# Reading the interface between a minibinder and YoeB

The target was the endoribonuclease YoeB from an unclassified Synechococcus: MWRLLFTKDAEKDMANLFSVAPSTRKKVLELLQTIQEDPRRPPYKALKGDLKGALSRRVNHKHRLVYEILPEEKLVKMIPALTHYGD

The starting design was a minibinder of 94 residues: SNYEGMSIPDLVIRTTDPKIKKVFDELQEVLRRILKALKEGAPPEEVRRLIREATRLYRRLKKIAKKHVELRGRISMLKLLIEFLREELKKAEQ

Backbone model:
Amino acid sequence: MWRLLFTKDAEKDMANLFSVAPSTRKKVLELLQTIQEDPRRPPYKALKGDLKGALSRRVNHKHRLVYEILPEEKLVKMIPALTHYGD
Amino acid sequence: SNYEGMSIPDLVIRTTDPKIKKVFDELQEVLRRILKALKEGAPPEEVRRLIREATRLYRRLKKIAKKHVELRGRISMLKLLIEFLREELKKAEQ
């Protein structure tokens, strides 16, 4: 399984996500398990522009998890979920 | 049931201090045991005992990593998981 490395901003965003709603906490943990099993398993959104190379998965209607895959280290680098990626 | 498809994340801690790494890894393992106990419907008192063990490890981790400012966020994530599991126990007792 892939291991998770959180940036400082992702650590702060995790705390914020855990305060949103009980269902949000559960969804985040389910998504992290999916990412660790296979970080490229659909569905996901490949980000563009400044975040090109990062992947995004929906937590709820406003929040996403954002991450980069580091294959040489078999790590997933977690970036905070940002609301600006809402559809 | 309520916990299907959920696991305690496997968090990386980057430190050369073997004592910090050992306590961090021990705490993550206790968190996994708590979630497993909740999934299996273990008695609330057993889950509560494991949560006390996790809390003790967290306090020790904070103490031994006190001067490692760069690890504070990672250590705080484990506190969030303890709080999550404590709330899940409260729900199971209702």

The site combined a target strand, running through R3, L4, L5 and F6, with helical surfaces bearing E11, M14, F18, R25 and L29. The binder paired its own strand with the target's and laid its N-terminal loop and third helix against the helical surfaces. Every structure and binding effect described here was computed, and none was measured.

Each variant was made from the working design, meaning the best so far, and compared with it. Residues belong to the binder unless identified as the target's.

## The third helix and the N-terminal loop

L80V shortened a third-helix leucine that rested on target M14 and A15. This variant was predicted to bind far less tightly than the working design. The valine touched target F18 instead, which suggested that a shorter side chain, branched close to the backbone, could not reach across the same patch.

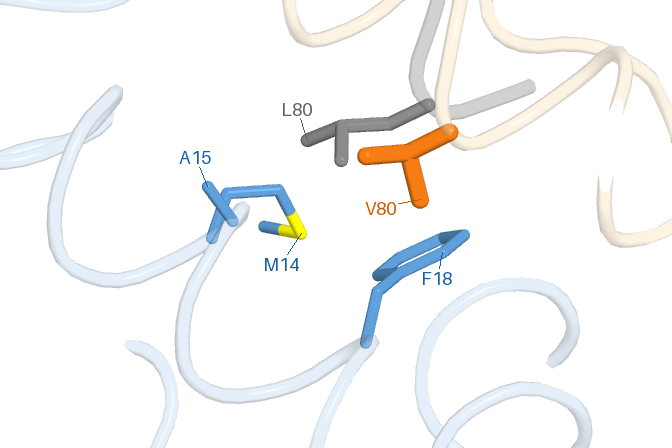
L80V is shown with the old side chain in gray, the new one in orange, and target M14, A15 and F18 in blue. Here and below, any dashes link polar atoms that lie close in one sampled model; the text goes by what most predictions agree on, which may be fewer bonds.

M6W enlarged a loop methionine that lay against target K26 and L29 and made a backbone hydrogen bond to target Q33. By prediction, it probably impaired binding severely. The complex could not be modelled reliably, but a rigid indole ring may have been too bulky for a space that suited flexible methionine.

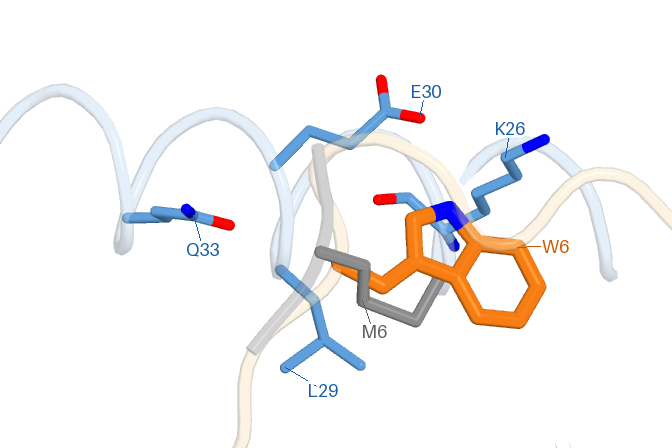
M6W is overlaid on the earlier design's pose beside target K26, L29, E30 and Q33.

M6A and P9V trimmed that same methionine and replaced a proline nestled against target L29 and L32. Against the working design, predicted binding was far weaker, and the binder's placement was uncertain. Lost nonpolar surface or a looser loop could have been responsible.

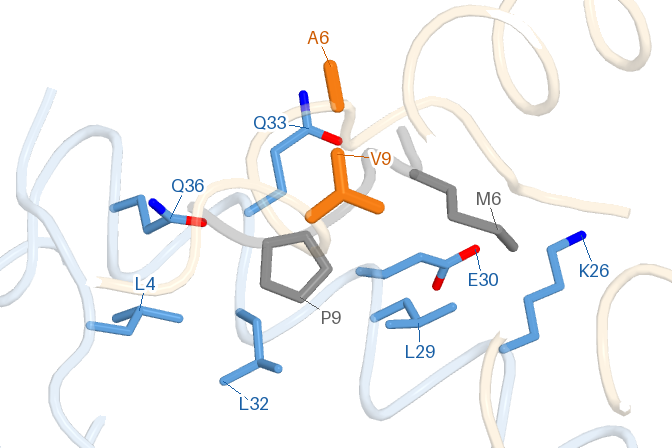
M6A and P9V are overlaid on the earlier pose near target K26, L29, L32 and Q33.

G5E added an acid where the loop grazed target E30 and Q33, while M77L replaced a helix methionine touching target F6, E11 and M14. Modelled with the target, this variant seemed a much weaker binder and gave no dependable pose. Repulsion from target E30 was one possibility, although neither change was tested alone.

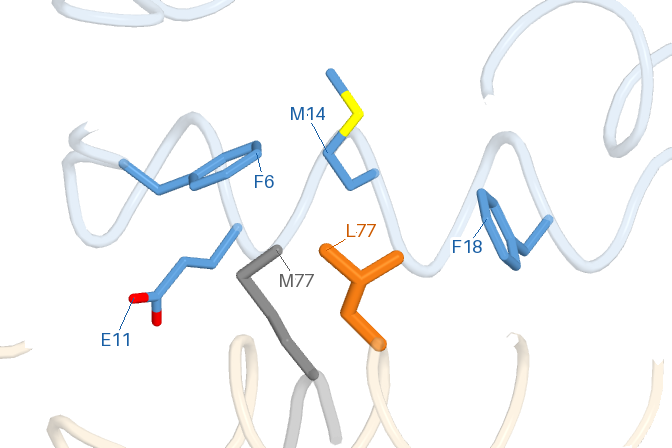
M77L is shown with target F6, E11, M14 and F18.

## The paired strands and the third helix

V12T put a hydroxyl on a strand residue that touched target R3, L4 and L5 and shared a backbone hydrogen bond with that L4. Alongside it, K91G removed a positive charge near target R25. The binder with both was predicted to underperform the working design badly, and its position was unresolved. Any relief of repulsion may have been outweighed by polarity in a nonpolar contact, or by glycine loosening the helix.

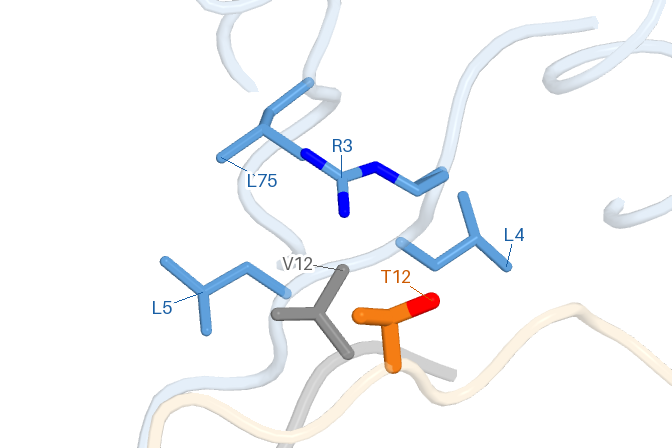
V12T is overlaid on the earlier pose beside target R3, L4, L5 and L75.

D10E lengthened an aspartate that leaned on target R3 and made backbone hydrogen bonds to target L4 and Q36, while L80K placed a charge at the contact with target M14 and A15. With these changes, computed affinity fell steeply. No trustworthy pose emerged, though lysine seemed a poor match for that nonpolar patch.

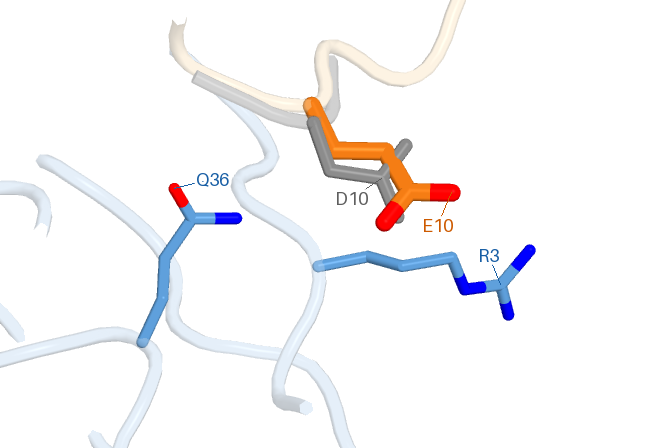
D10E is shown with target R3 and Q36.

D10S, made alone, shortened and neutralized the aspartate beside target R3. This variant was predicted to bind less tightly than the working design. Serine kept both backbone hydrogen bonds but lost the contact with target R3. An acid next to that arginine therefore appeared useful, and a new salt bridge from E87 to target R25 evidently did not compensate.

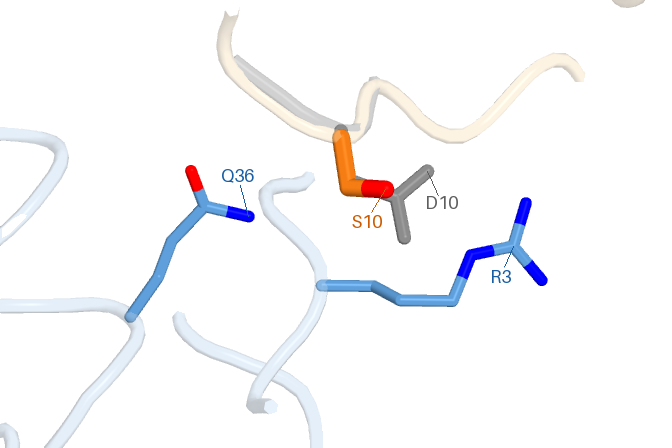
D10S appears beside target R3 and Q36.

V69P changed a third-helix residue that had no persistent contact with the target. By prediction, it probably improved binding, and it was carried into the working design. Proline made no lasting contact either. Elsewhere, K91 no longer sat near target R25, and F84 lost its contact with target F18. These shifts did not clearly explain the gain, though proline may have adjusted how the helix sat.

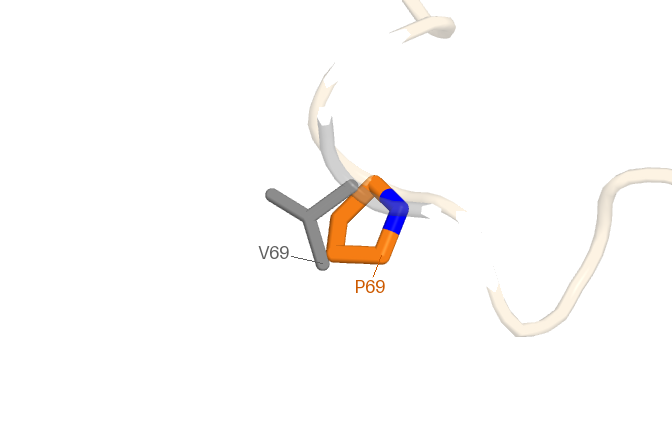
V69P is shown with no target residue close enough to draw.

D10L removed the aspartate, now salt-bridged to target R3, and L80F enlarged the leucine, now against target A15 and F18. Compared with the new working design, predicted binding was far weaker. With no reliable complex to inspect, the lost charge pair and crowding by the aromatic ring both remained plausible causes.

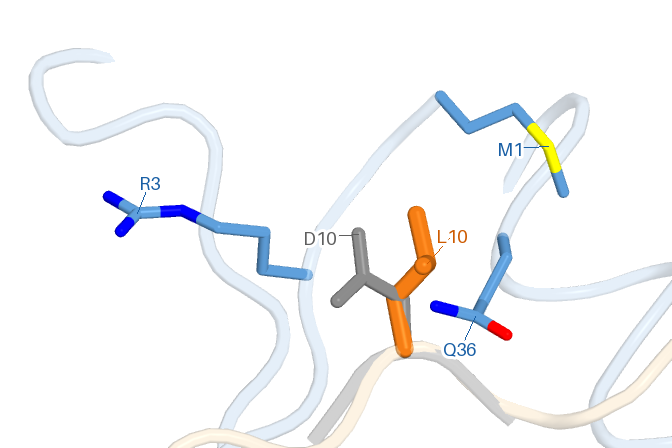
D10L is shown with target M1, R3 and Q36.

D10K reversed the charge facing target R3, and G73L added bulk where glycine only brushed target E11. In the model, this variant seemed a much weaker binder and could not be placed with confidence. Lysine may have repelled the arginine, or leucine may have held the helix away from the target.

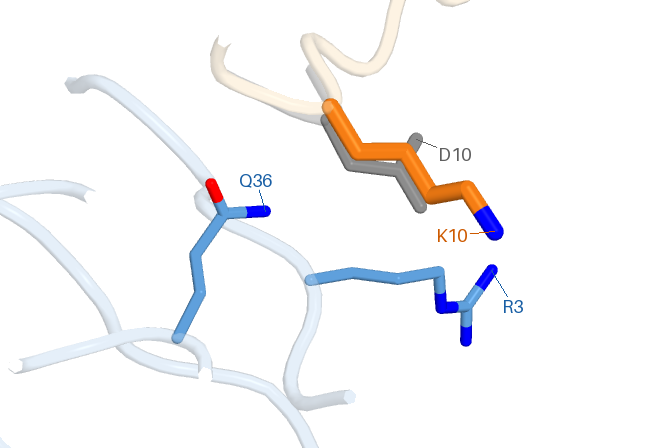
D10K appears next to target R3 and Q36.

## The helical face and its neighbours

D25Q neutralized a first-helix residue with no regular target contact, while L80I shifted the branch point of the side chain on target A15 and F18. This binder was predicted to fall far short of the working design, and its pose was uncertain. The result echoed L80V, hinting that leucine's shape mattered, although D25Q could have contributed.

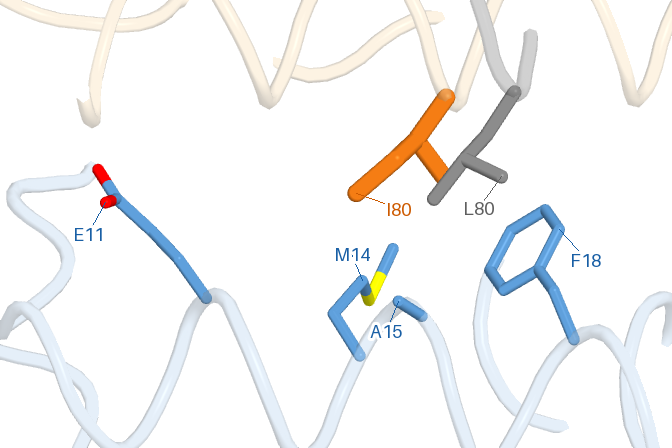
L80I is shown with target E11, M14, A15 and F18.

F84E put an acid in place of a ring lying across target R25, K26 and L29. With this change, predicted affinity dropped sharply, and no convincing pose was found. Despite the positive charges nearby, the position probably needed nonpolar contact with the leucine and the hydrocarbon stems of the arginine and lysine.

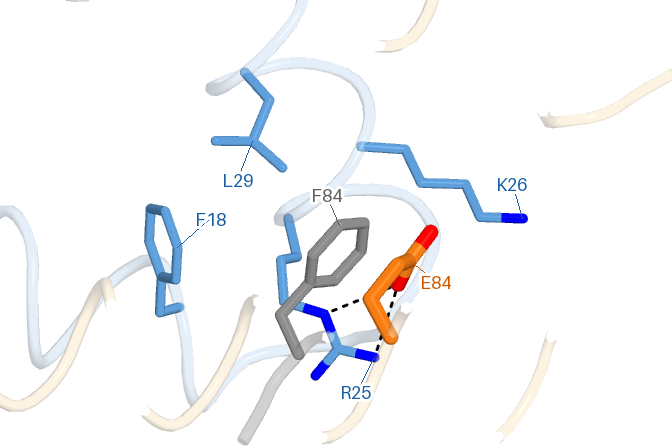
F84E is shown with target F18, R25, K26 and L29.

R74G removed an arginine that touched target F6, hydrogen-bonded to its backbone, and held target E11 through a salt bridge and a backbone hydrogen bond. With it, M77L replaced the methionine on target F6, E11 and M14. The variant was predicted to bind more tightly, and both changes entered the working design.

G74 only skimmed target F6, while L77 settled against target F6 and F18. R72 took over the salt bridge to target E11, which may have made R74 dispensable. Farther off, V12 traded packing on target L4 for target L75, L11 picked up target L4, and the loop lost some contact. Neither change could be credited alone, but leucine at 77 was evidently tolerated in this setting.

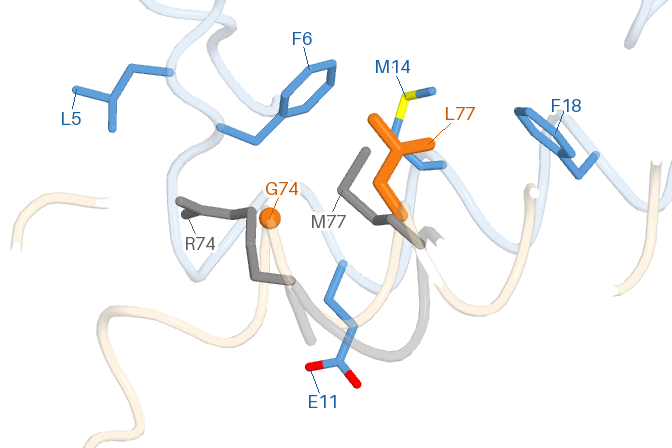
M77L and R74G are shown with target L5, F6, E11, M14 and F18.

V12I enlarged the strand valine touching target R3 and L75, and L80D replaced the leucine now spanning target M14, A15 and F18. The prediction was that the pair probably impaired binding greatly. Isoleucine kept the strand pairing and added contact with target L5, whereas aspartate retained only target F18. A short, charged side chain on the nonpolar patch was thus the likelier cause.

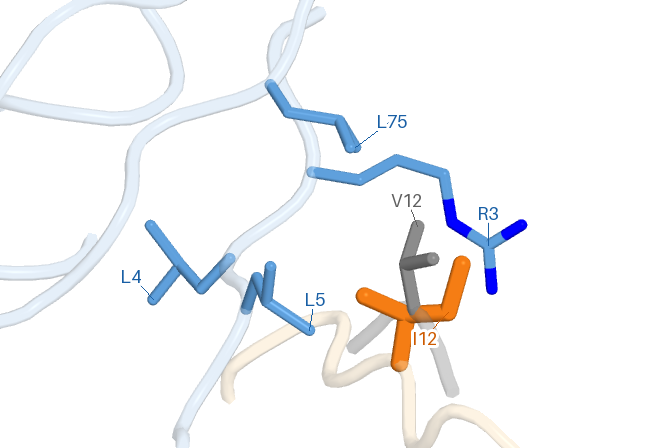
V12I is shown with target R3, L4, L5 and L75.

S76D altered a serine resting on target E11, and L80E put a longer acid at the contact with target M14, A15 and F18. Relative to the working design, computed binding was far weaker. D76 merely grazed target A15, E80 lay against target F18 and S19, and R72 lost its salt bridge to target E11. Added negative charge near that glutamate and poorer nonpolar coverage probably outweighed the contacts regained by the loop.

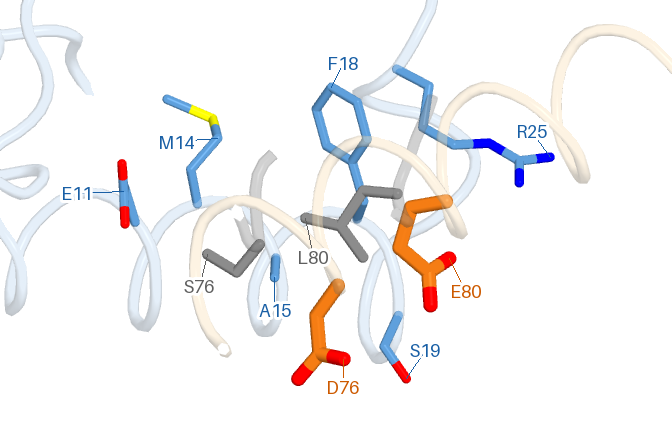
L80E and S76D are shown near target E11, M14, A15, F18 and S19.

## The flanking loops and the helices

P9Q replaced the proline on target L29 and L32, while G73D put an acid where glycine lightly approached target F6, T7, K8 and E11. Modelled with the target, this variant appeared to be a far weaker binder, with no settled pose. Glutamine may have suited the leucines poorly, and aspartate may have been crowded or repelled by target E11.

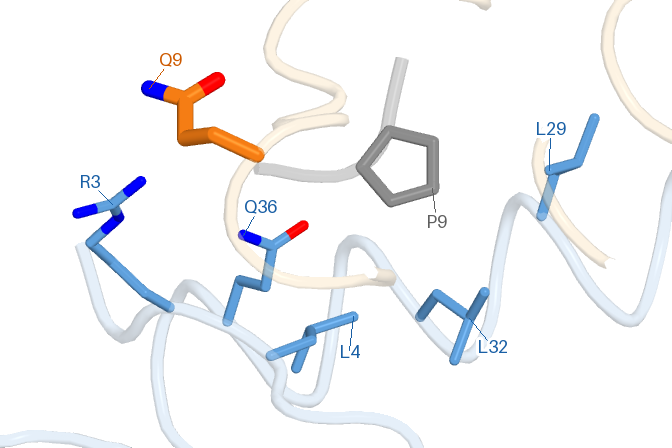
P9Q is overlaid on the earlier pose near target L4, L29, L32 and Q36.

L27I changed a first-helix leucine that made no sustained target contact. This binder was predicted to roughly match the working design, and the change was not kept. Isoleucine also stayed clear of the target, consistent with a conservative swap away from the interface.

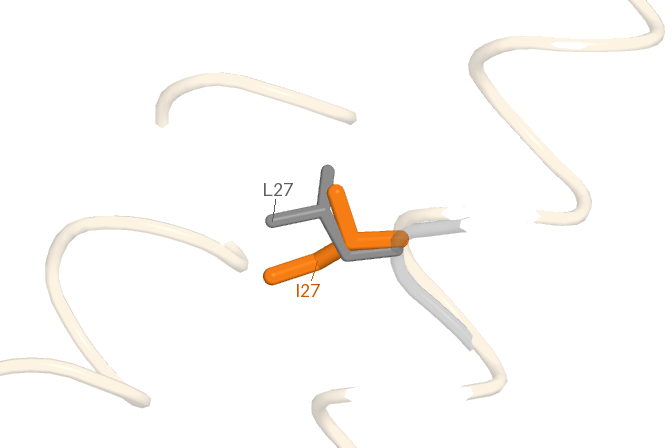
L27I is shown with no target residue near enough to include.

N2E added an acid where the loop brushed target K26, and R14M replaced an arginine that lay on target L5 and paired with target E73. With both changes, expected affinity fell a long way. E2 formed a salt bridge to target K26, while the new methionine kept the contact with target L5 but lost the charge pair. The original bridge, beside the paired strands, may have been worth more than one near the chain's end.

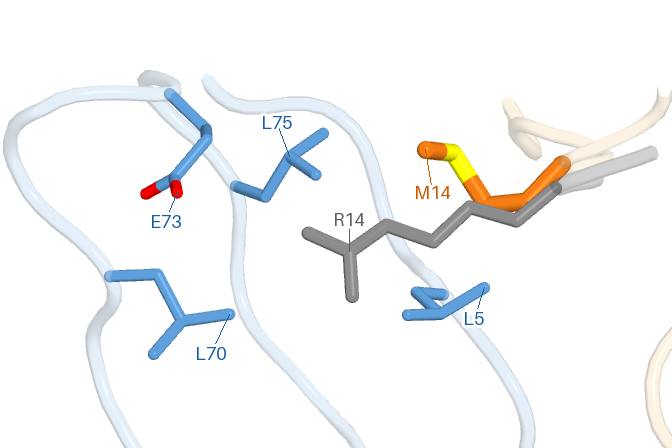
R14M is shown with target L5, L70, E73 and L75.

L77M restored methionine where leucine touched target F6 and F18, and F84M replaced a ring that by then touched only target L29. This variant was predicted to bind more tightly and became the working design. M77 reached target M14 as well as F6 and F18, and M84 lay against target R25 and L29. E87 and E88 both formed salt bridges to target R25, although D10 lost its hydrogen bond to target Q36 and L11 its contact with target L4. The flexible methionines may have let the helix fit more closely, but their contributions were not separated.

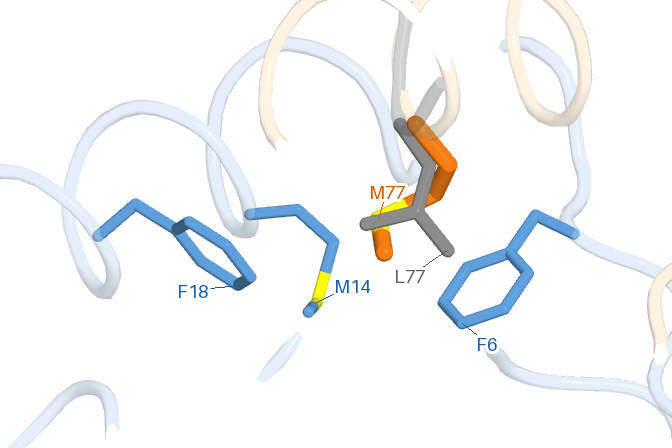
L77M is shown with target F6, M14 and F18.

## The whole interface

The best design carried V69P, R74G and F84M, with position 77 back at its original methionine: SNYEGMSIPDLVIRTTDPKIKKVFDELQEVLRRILKALKEGAPPEEVRRLIREATRLYRRLKKIAKKHPELRGGISMLKLLIEMLREELKKAEQ

It was predicted to bind far better than the starting design, and its interface was modelled with confidence.

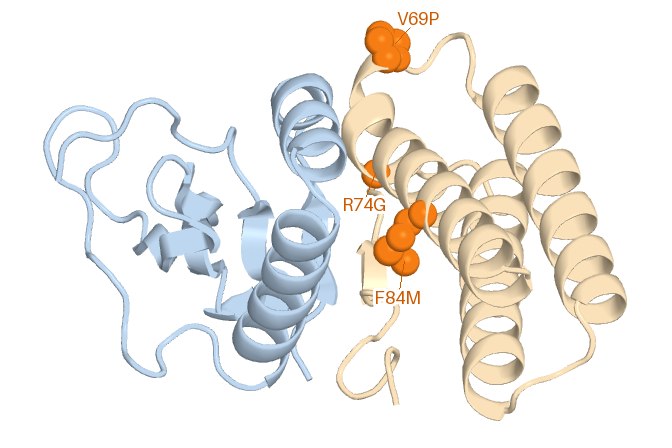
The final complex is shown with the target in pale blue, the binder in pale orange, and side chains that differ from the start as orange spheres.

The predictions favored a binder strand paired with the backbone of target L4, with aspartate at 10 facing target R3, a nonpolar residue at 12, and arginine at 14 reaching target E73. In the loop, they favored keeping methionine at 6 and proline at 9, the latter against target L29 and L32. The evidence for positions 9, 12 and 14 came only from paired changes.

On the third helix, they favored leucine at 80 over target M14, A15 and F18, flanked by flexible nonpolar side chains at 77 and 84, with acids at 87 and 88 meeting target R25. Proline suited position 69, and arginine was not required at 74. They argued against tryptophan at 6, losing the acid at 10, an acid at 84 and valine at 80. Less directly, they also disfavored enlarging G73 and every other replacement tried for L80, whether charged, aromatic or differently branched.